The target was an HNH nuclease domain-containing protein from Azospirillum, possibly a single domain of the full protein. Its binding site combined a helical face, bearing aromatic, aliphatic and arginine side chains, with the neighbouring loops.

Target sequence: MSRSKLARRRQRLAKFQDDCCFLCGKPLGIEDGGADAPSTHHFIPLSKGGPCNALTNQVVAHRHCNQMIGDRMPTRKEWRRYLKIMWARGFVDTESDAV

The starting design was a minibinder of 91 residues: MSVYAELKRLIEEEADPDIDIFSMPPYRSKGSGDLTFYFDIYAADKDGNEERVEAISRKLRRLVEESSRRTGRPFRASIDVNYYSKDEELQ

Modelled complex:
Amino acid sequence: MSRSKLARRRQRLAKFQDDCCFLCGKPLGIEDGGADAPSTHHFIPLSKGGPCNALTNQVVAHRHCNQMIGDRMPTRKEWRRYLKIMWARGFVDTESDAV
Amino acid sequence: MSVYAELKRLIEEEADPDIDIFSMPPYRSKGSGDLTFYFDIYAADKDGNEERVEAISRKLRRLVEESSRRTGRPFRASIDVNYYSKDEELQ
Repeated sequence: MSRSKLARRRQRLAKFQDDCCFLCGKPLGIEDGGADAPSTHHFIPLSKGGPCNALTNQVVAHRHCNQMIGDRMPTRKEWRRYLKIMWARGFVDTESDAV
Repeated sequence: MSVYAELKRLIEEEADPDIDIFSMPPYRSKGSGDLTFYFDIYAADKDGNEERVEAISRKLRRLVEESSRRTGRPFRASIDVNYYSKDEELQ
């Protein structure tokens, strides 16, 4: 997937988070490459078995926040935030979402 | 009834102030392509709740396995359990 296509996808995903970082809740930066730049955060870490390519395992966070969290499993508060985002994206109780 | 609806009902039936059961939308496993139903269970007071959490885990696995058999579709359950102390939750 091209860099511009990945960036547009991140922008779309960020809209469902009010353009705020999933991890800290503060606004995402506009500029690429900075600490506040949007980056893809795997909600269940890849090292813990989370799927790499499933959109349902992808949320948007600051690059810095994503680096600092490492491979920590989500907290209960983060789970509740994640589920609200999935509802906003239209991922509800359906098998058809699992392509 | 879809397996997703059955799982939601089970999770709602097992609701407890000390036990949170979280599930993400199912996804396909990278290697096998099996449809994976992932659950993350958080429970307070391990000594008081361990037996109940294990029963919930068995029910979730059984439901996924039975649904896989019934539909002929390759499903997999993946379950993580996390115990916490209520004292550590005083923020």

All structures and outcomes here were computed, so they describe the quality of a modelled interface and rest on no experiment.

In the starting model, binder residues Phe22 and Tyr42 lay against Arg76 and Trp79 of the target helix, while the binder's Asp20 formed salt bridges with target Arg76 and Arg80. A binder loop carrying Met24 and Pro25 covered an adjoining, largely hydrophobic patch around target Tyr82. Each mutant was made from, and compared with, the best design up to that point, called the baseline.

The first mutant was Tyr4→Arg/Asp80→Tyr. Tyr4, in the binder's first helix, had rested against target Asp93 and Thr94, and Asp80, in its fourth strand, had grazed target Met73. The pair was predicted to be advantageous and became the baseline. Arg4 only skimmed the target's acidic tail, whereas Tyr80 hydrogen-bonded to the backbone of target Lys48, and binder Met24 gained contact with target Ile44. Either the new bond or better charge complementarity could have helped.

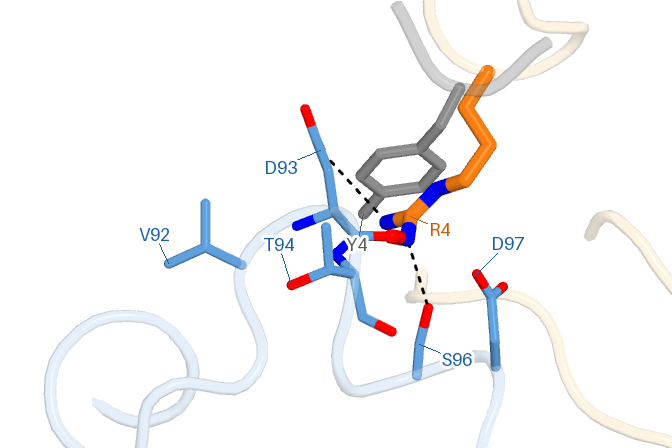
Tyr4→Arg, with the old side chain in gray, the new one in orange, and target residues including Asp93, Thr94 and Asp97 in blue. In every panel, a dashed line is a polar contact in that particular model; the description keeps to bonds found in a majority of the models.

Asn82→Thr altered a fourth-strand residue that had only brushed target Met73. The substitution was predicted to be damaging. Thr82 made no consistent contact with the target, and binder Met24 lost its packing against target Ile44. A β-branched side chain may have disturbed the strand, although so faint an original contact explained little.

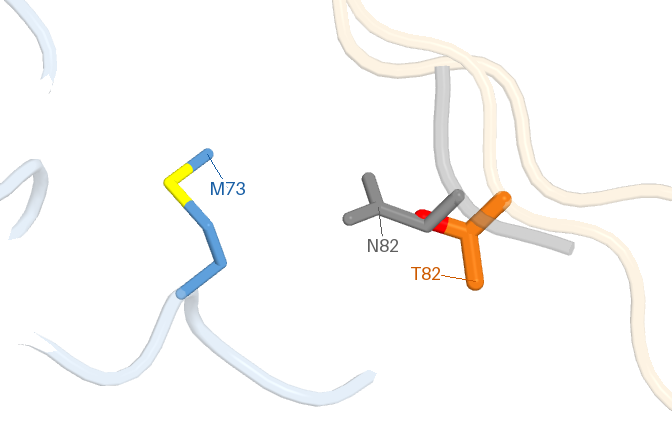
Asn82→Thr beside target Met73.

In Phe22→Ala/Pro26→Leu, the first-strand phenylalanine had lain across target Arg76, Trp79 and Arg80, while the loop proline had just reached target Ser96. This combination was predicted to be severely damaging, and the binder could not be placed reliably. Removing a ring that covered both the tryptophan and the arginine stems was a plausible cause, but the proline substitution may have contributed.

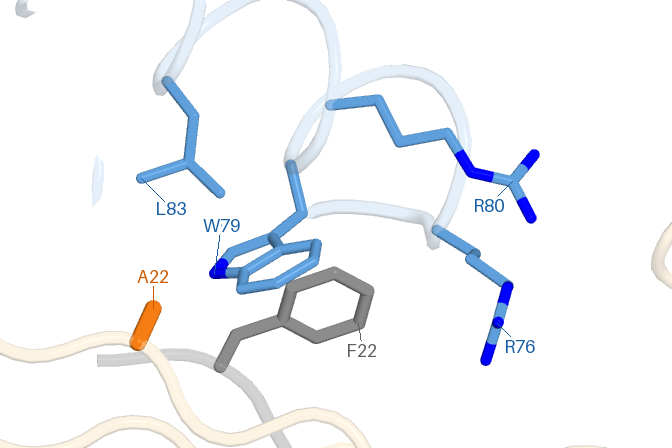
Phe22→Ala among target Arg76, Trp79, Arg80 and Leu83.

The next mutant was Tyr42→Asp/Tyr80→Lys. Tyr42, in the third strand, had packed against target Arg76 and Trp79 and hydrogen-bonded to Trp79 and the Pro74 backbone; Tyr80 had bonded to the backbone of target Lys48. Together the substitutions were predicted to be highly damaging. No dependable model of the complex emerged. Aspartate probably could not reproduce the reach or flat surface of Tyr42, though its effect was not separated from that of Lys80.

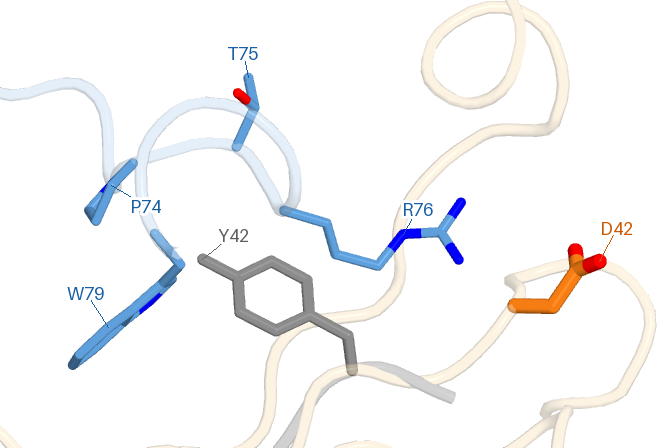
Tyr42→Asp, superimposed on the baseline pose, with target Pro74, Thr75, Arg76 and Trp79.

Pro25→Gly/Asp40→Glu replaced a loop proline that had contacted target Thr56 and a third-strand aspartate that had touched and hydrogen-bonded to target Trp79. Predicted to be strongly damaging, it left the binder's position uncertain. Glycine may have loosened the loop, or the longer glutamate may have crowded the tryptophan.

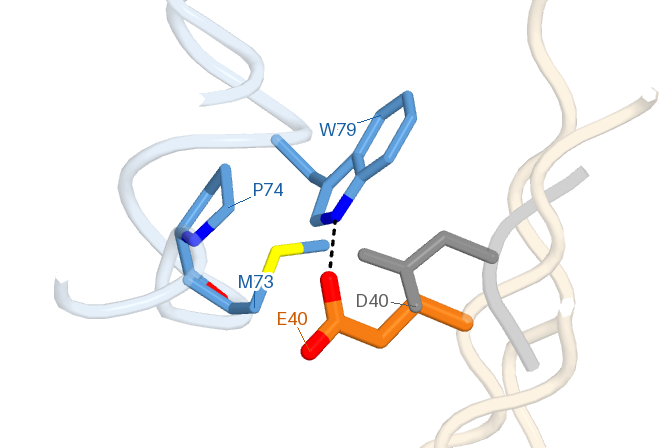
Asp40→Glu near target Met73, Pro74 and Trp79.

The single substitution Phe22→Tyr added a hydroxyl to the ring that had covered target Arg76, Trp79 and Arg80. It was predicted to be damaging. Tyr22 kept Arg76 and Trp79 but exchanged Arg80 for target Leu83, and binder Asp20 lost its salt bridge to Arg80. The polar tip apparently rearranged this corner of the interface, suggesting that aromatic character alone was not enough.

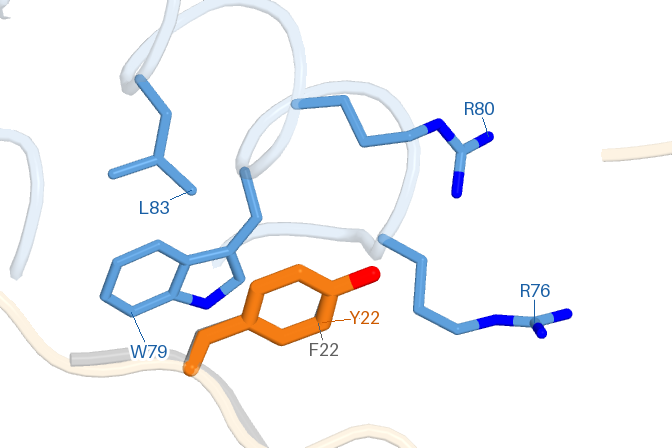
Phe22→Tyr with target Arg76, Trp79, Arg80 and Leu83.

Tyr38→Phe/Tyr42→Asp changed two third-strand tyrosines. The former had leaned on target Ile44 and Trp79, and the latter had engaged target Pro74, Arg76 and Trp79. The change was predicted to be severely damaging and gave no trustworthy binding arrangement. Its resemblance to the earlier Asp42 mutant cast suspicion on that substitution, but the cost of removing the Tyr38 hydroxyl remained unknown.

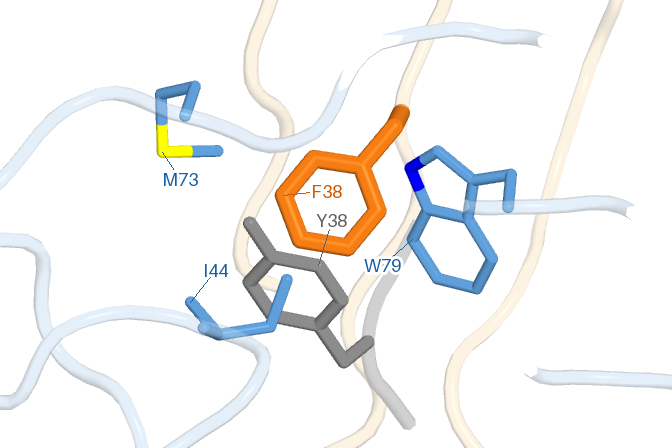
Tyr38→Phe, overlaid on the baseline pose, with target Ile44, Met73 and Trp79.

Pro25→Arg/Tyr38→Trp enlarged both the loop residue next to target Thr56 and the strand residue against target Ile44 and Trp79. These substitutions were predicted to be very damaging, and the complex could not be modelled with confidence. Arginine would have brought charge and flexibility to a mostly nonpolar patch, while tryptophan may have been too bulky for the tyrosine's place.

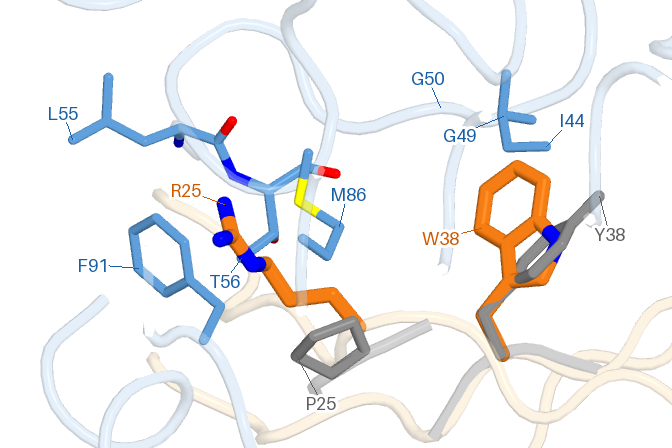
Pro25→Arg/Tyr38→Trp, laid onto the baseline pose, with target residues including Ile44, Thr56, Met86 and Phe91.

Ser78→Lys/Glu89→Ala followed. Ser78, in the fourth strand, had lacked a stable target contact, whereas Glu89, in the third helix, had packed and formed a salt bridge with target Arg76. The mutant was predicted to be advantageous, and both substitutions were carried forward. Lys78 lightly touched target Lys48 and Gly49, and Ala89 scarcely reached Arg76. Binder Met24, Pro25 and Tyr27 gained packing against target Thr56, Val92 and Ala54, respectively. The benefit may therefore have been indirect, and the salt bridge appeared dispensable in this combination.

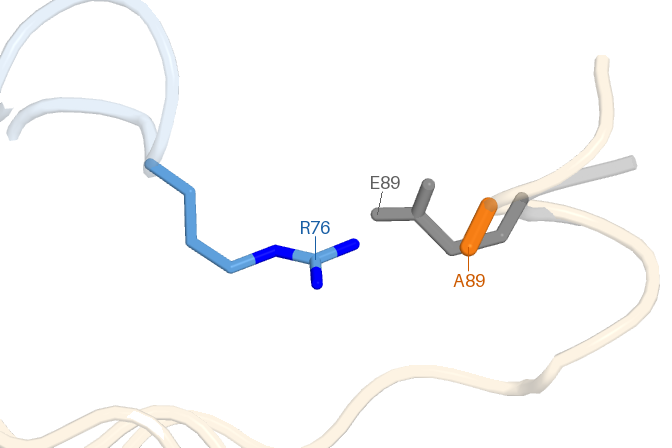
Glu89→Ala beside target Arg76.

In Met24→Tyr/Tyr42→Val, the loop methionine had nestled against target Ile44, Thr56 and Asn57, and the tyrosine had contacted target Pro74, Thr75, Arg76 and Trp79. The exchange was predicted to be highly damaging. The binder shifted, bringing Tyr24 against target Phe43, Ile44, Trp79 and Tyr82, while Val42 retained only Arg76. A new salt bridge from binder Arg4 to target Asp93 did not compensate. The missing Tyr42 hydrogen bonds and the extra bulk in the loop were both possible causes.

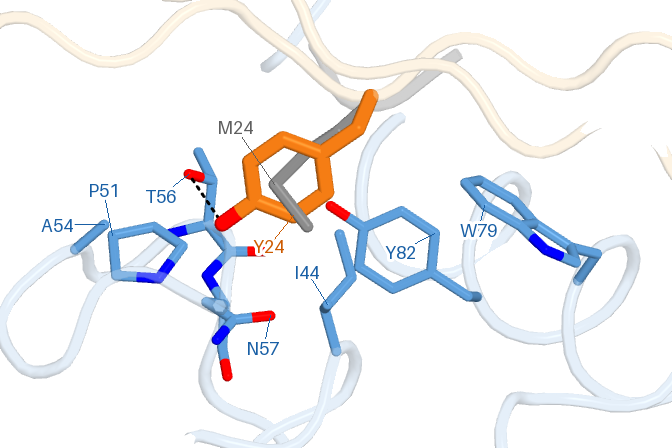
Met24→Tyr amid target residues including Ile44, Thr56, Asn57, Trp79 and Tyr82.

Phe22→Val/Met24→Leu put branched aliphatic groups in place of the ring on target Arg76, Trp79 and Arg80 and the methionine on target Ile44, Thr56 and Asn57. It was predicted to be severely damaging, with no reliable placement of the binder. Because both replacements were hydrophobic, shape and reach probably mattered at one or both positions.

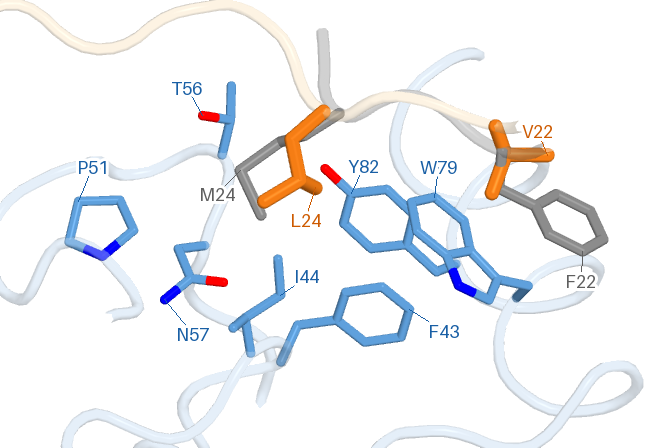
Phe22→Val/Met24→Leu with target residues including Ile44, Asn57, Trp79 and Tyr82.

Tyr38→Gln replaced a residue that by then packed against target Ile44 and Pro51 and hydrogen-bonded to the backbone of target Gly49. On its own, this substitution was predicted to be damaging. Gln38 merely grazed Ile44, and the binder moved. Although its Lys78 now bonded to Gly49, the recently gained packing at Met24, Pro25 and Tyr27 disappeared. The ring had probably supported the binder against the target loops in a way that flexible glutamine could not.

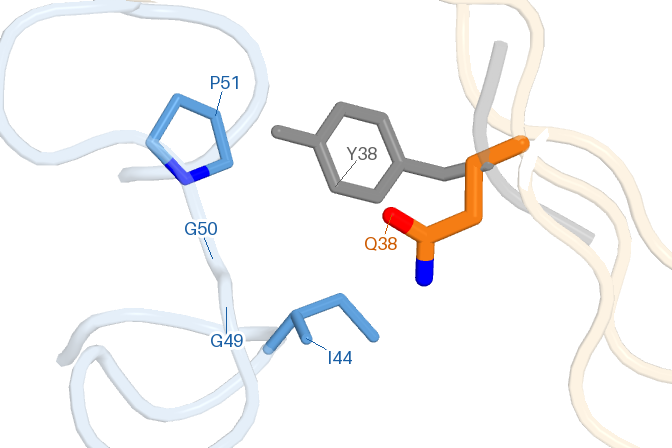
Tyr38→Gln near target Ile44, Gly49, Gly50 and Pro51.

Phe22→Gln/Tyr27→Leu exchanged the ring over target Arg76, Trp79 and Arg80, along with a second-strand tyrosine that had rested on target Ala54. The double substitution was predicted to be strongly damaging, and no convincing complex was obtained. This again suggested a need for phenylalanine at position 22, without excluding a role for Tyr27.

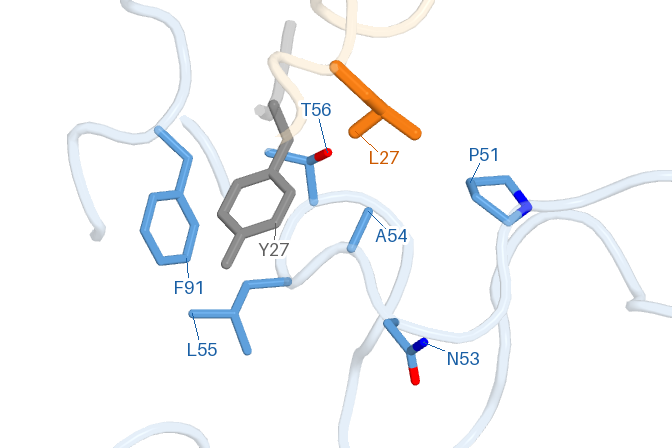
Tyr27→Leu with target residues including Pro51, Ala54 and Phe91.

Asp40→Gly removed the third-strand side chain that had packed against and hydrogen-bonded to target Trp79. The removal was predicted to be advantageous and entered the baseline. Gly40 hardly touched Trp79, but the binder settled differently: Phe22 gained target Leu83, and Lys78 bonded to the backbone of target Gly49. Binder Tyr38 lost its bond to that backbone, and Met24 and Pro25 parted from target Thr56 and Val92, respectively. Holding a carboxylate away from water beside the tryptophan may have cost more than its hydrogen bond returned, a reading also compatible with the earlier Glu40 mutant.

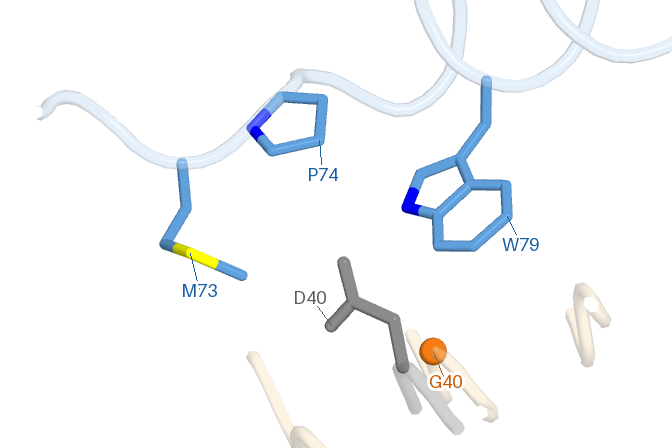
Asp40→Gly near target Met73, Pro74 and Trp79.

Both substitutions in Met24→Tyr/Pro26→Leu lay in the same binder loop. Met24 had contacted target Ile44, Asn57, Trp79 and Tyr82, while Pro26 had skimmed target Thr56. The pair was predicted to be very damaging. In a shifted complex, Tyr24 met target Thr56, Tyr82, Leu83, Met86 and Phe91, and Leu26 met target Ile44, Pro51, Thr56 and Asn57. However, binder Pro25 lost Thr56 and Tyr82, and Phe22 lost Leu83. The larger residues seemed to make their contacts by displacing ones that fitted better.

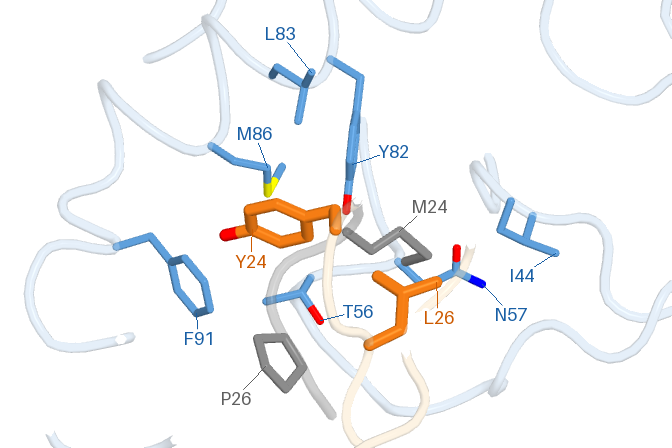
Met24→Tyr/Pro26→Leu among target residues including Ile44, Thr56, Tyr82 and Phe91.

Arg4→Leu/Lys30→His changed a first-helix residue that had brushed target Ser96 and Asp97 and a loop residue that had grazed target Asn53. The mutant was predicted to be tolerated, with essentially no change, so the baseline stood. Leu4 packed against target Ala98, and His30 stayed in light contact with Asn53. Neither positive charge appeared essential at these peripheral sites.

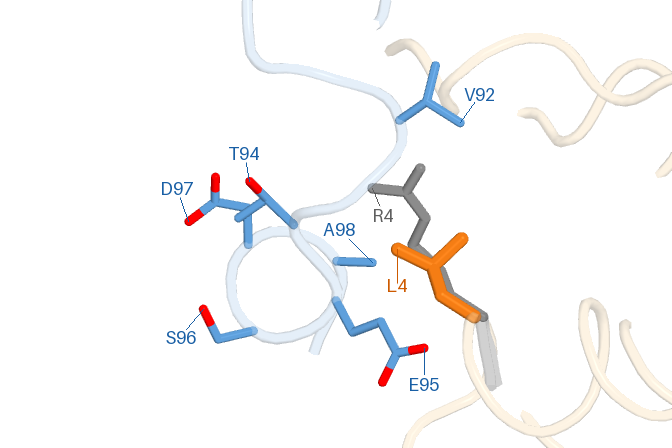
Arg4→Leu beside the target's tail, including Ser96, Asp97 and Ala98.

In Ser23→Leu/Pro26→Ala, the first-strand serine had lightly touched target Trp79 and Leu83, as the loop proline had target Thr56. Predicted to be tolerated but neutral, these substitutions were not kept. Leu23 retained the same faint contacts, and Ala26 skimmed target Thr56, Phe91 and Asp93. As the binder shifted, Arg4 gained a salt bridge to target Asp93, Tyr27 traded target Pro51 for Phe91, and Pro25 lost target Thr56. The gains and losses presumably balanced.

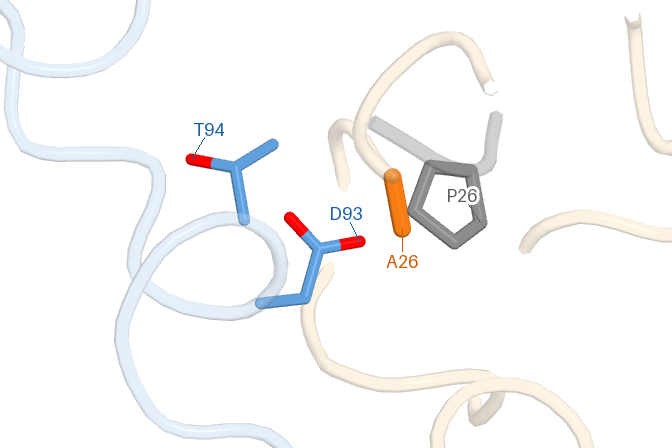
Pro26→Ala with target Asp93 and Thr94.

The best design overall was therefore Tyr4→Arg/Asp40→Gly/Ser78→Lys/Asp80→Tyr/Glu89→Ala. Its interface was modelled with confidence and was predicted to be far better than that of the starting design.

Final sequence: MSVRAELKRLIEEEADPDIDIFSMPPYRSKGSGDLTFYFGIYAADKDGNEERVEAISRKLRRLVEESSRRTGRPFRAKIYVNYYSKDEALQ

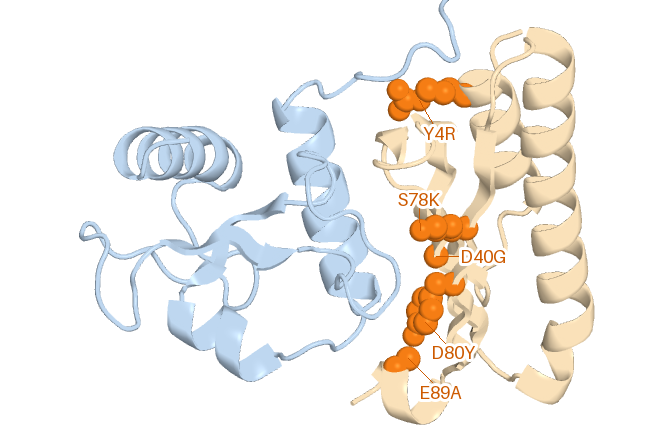
The whole final complex, with the target in pale blue, the binder in pale orange, and side chains that differ from the start as orange spheres.

Taken together, the predictions favored a binder that met target Arg76 and Trp79 with aromatic rings: phenylalanine at position 22, where even tyrosine did worse, and a hydrogen-bonding tyrosine at 42. They favored a ring at binder position 38 against target Ile44, and glycine over aspartate at 40 beside Trp79. In the binder loop, flexible Met24 and compact Pro25 suited the hydrophobic surface formed by target Ile44, Tyr82, Met86 and Phe91, although the evidence for positions 24, 25 and 42 came only from double mutants.

Around this core, the favored design kept Asp20 paired with target Arg76 and Arg80, Tyr84 on target Arg76, and Tyr27 on target Pro51 and Ala54. It added Lys78 and Tyr80, which reached target Gly49 and Met73, respectively. Binder positions 4, 23 and 30 accepted change, as did 26 when given alanine. The predictions argued against shrinking the central rings or making them more polar, placing an acid against target Trp79, and crowding the binder loop with larger residues, even when those residues made new contacts.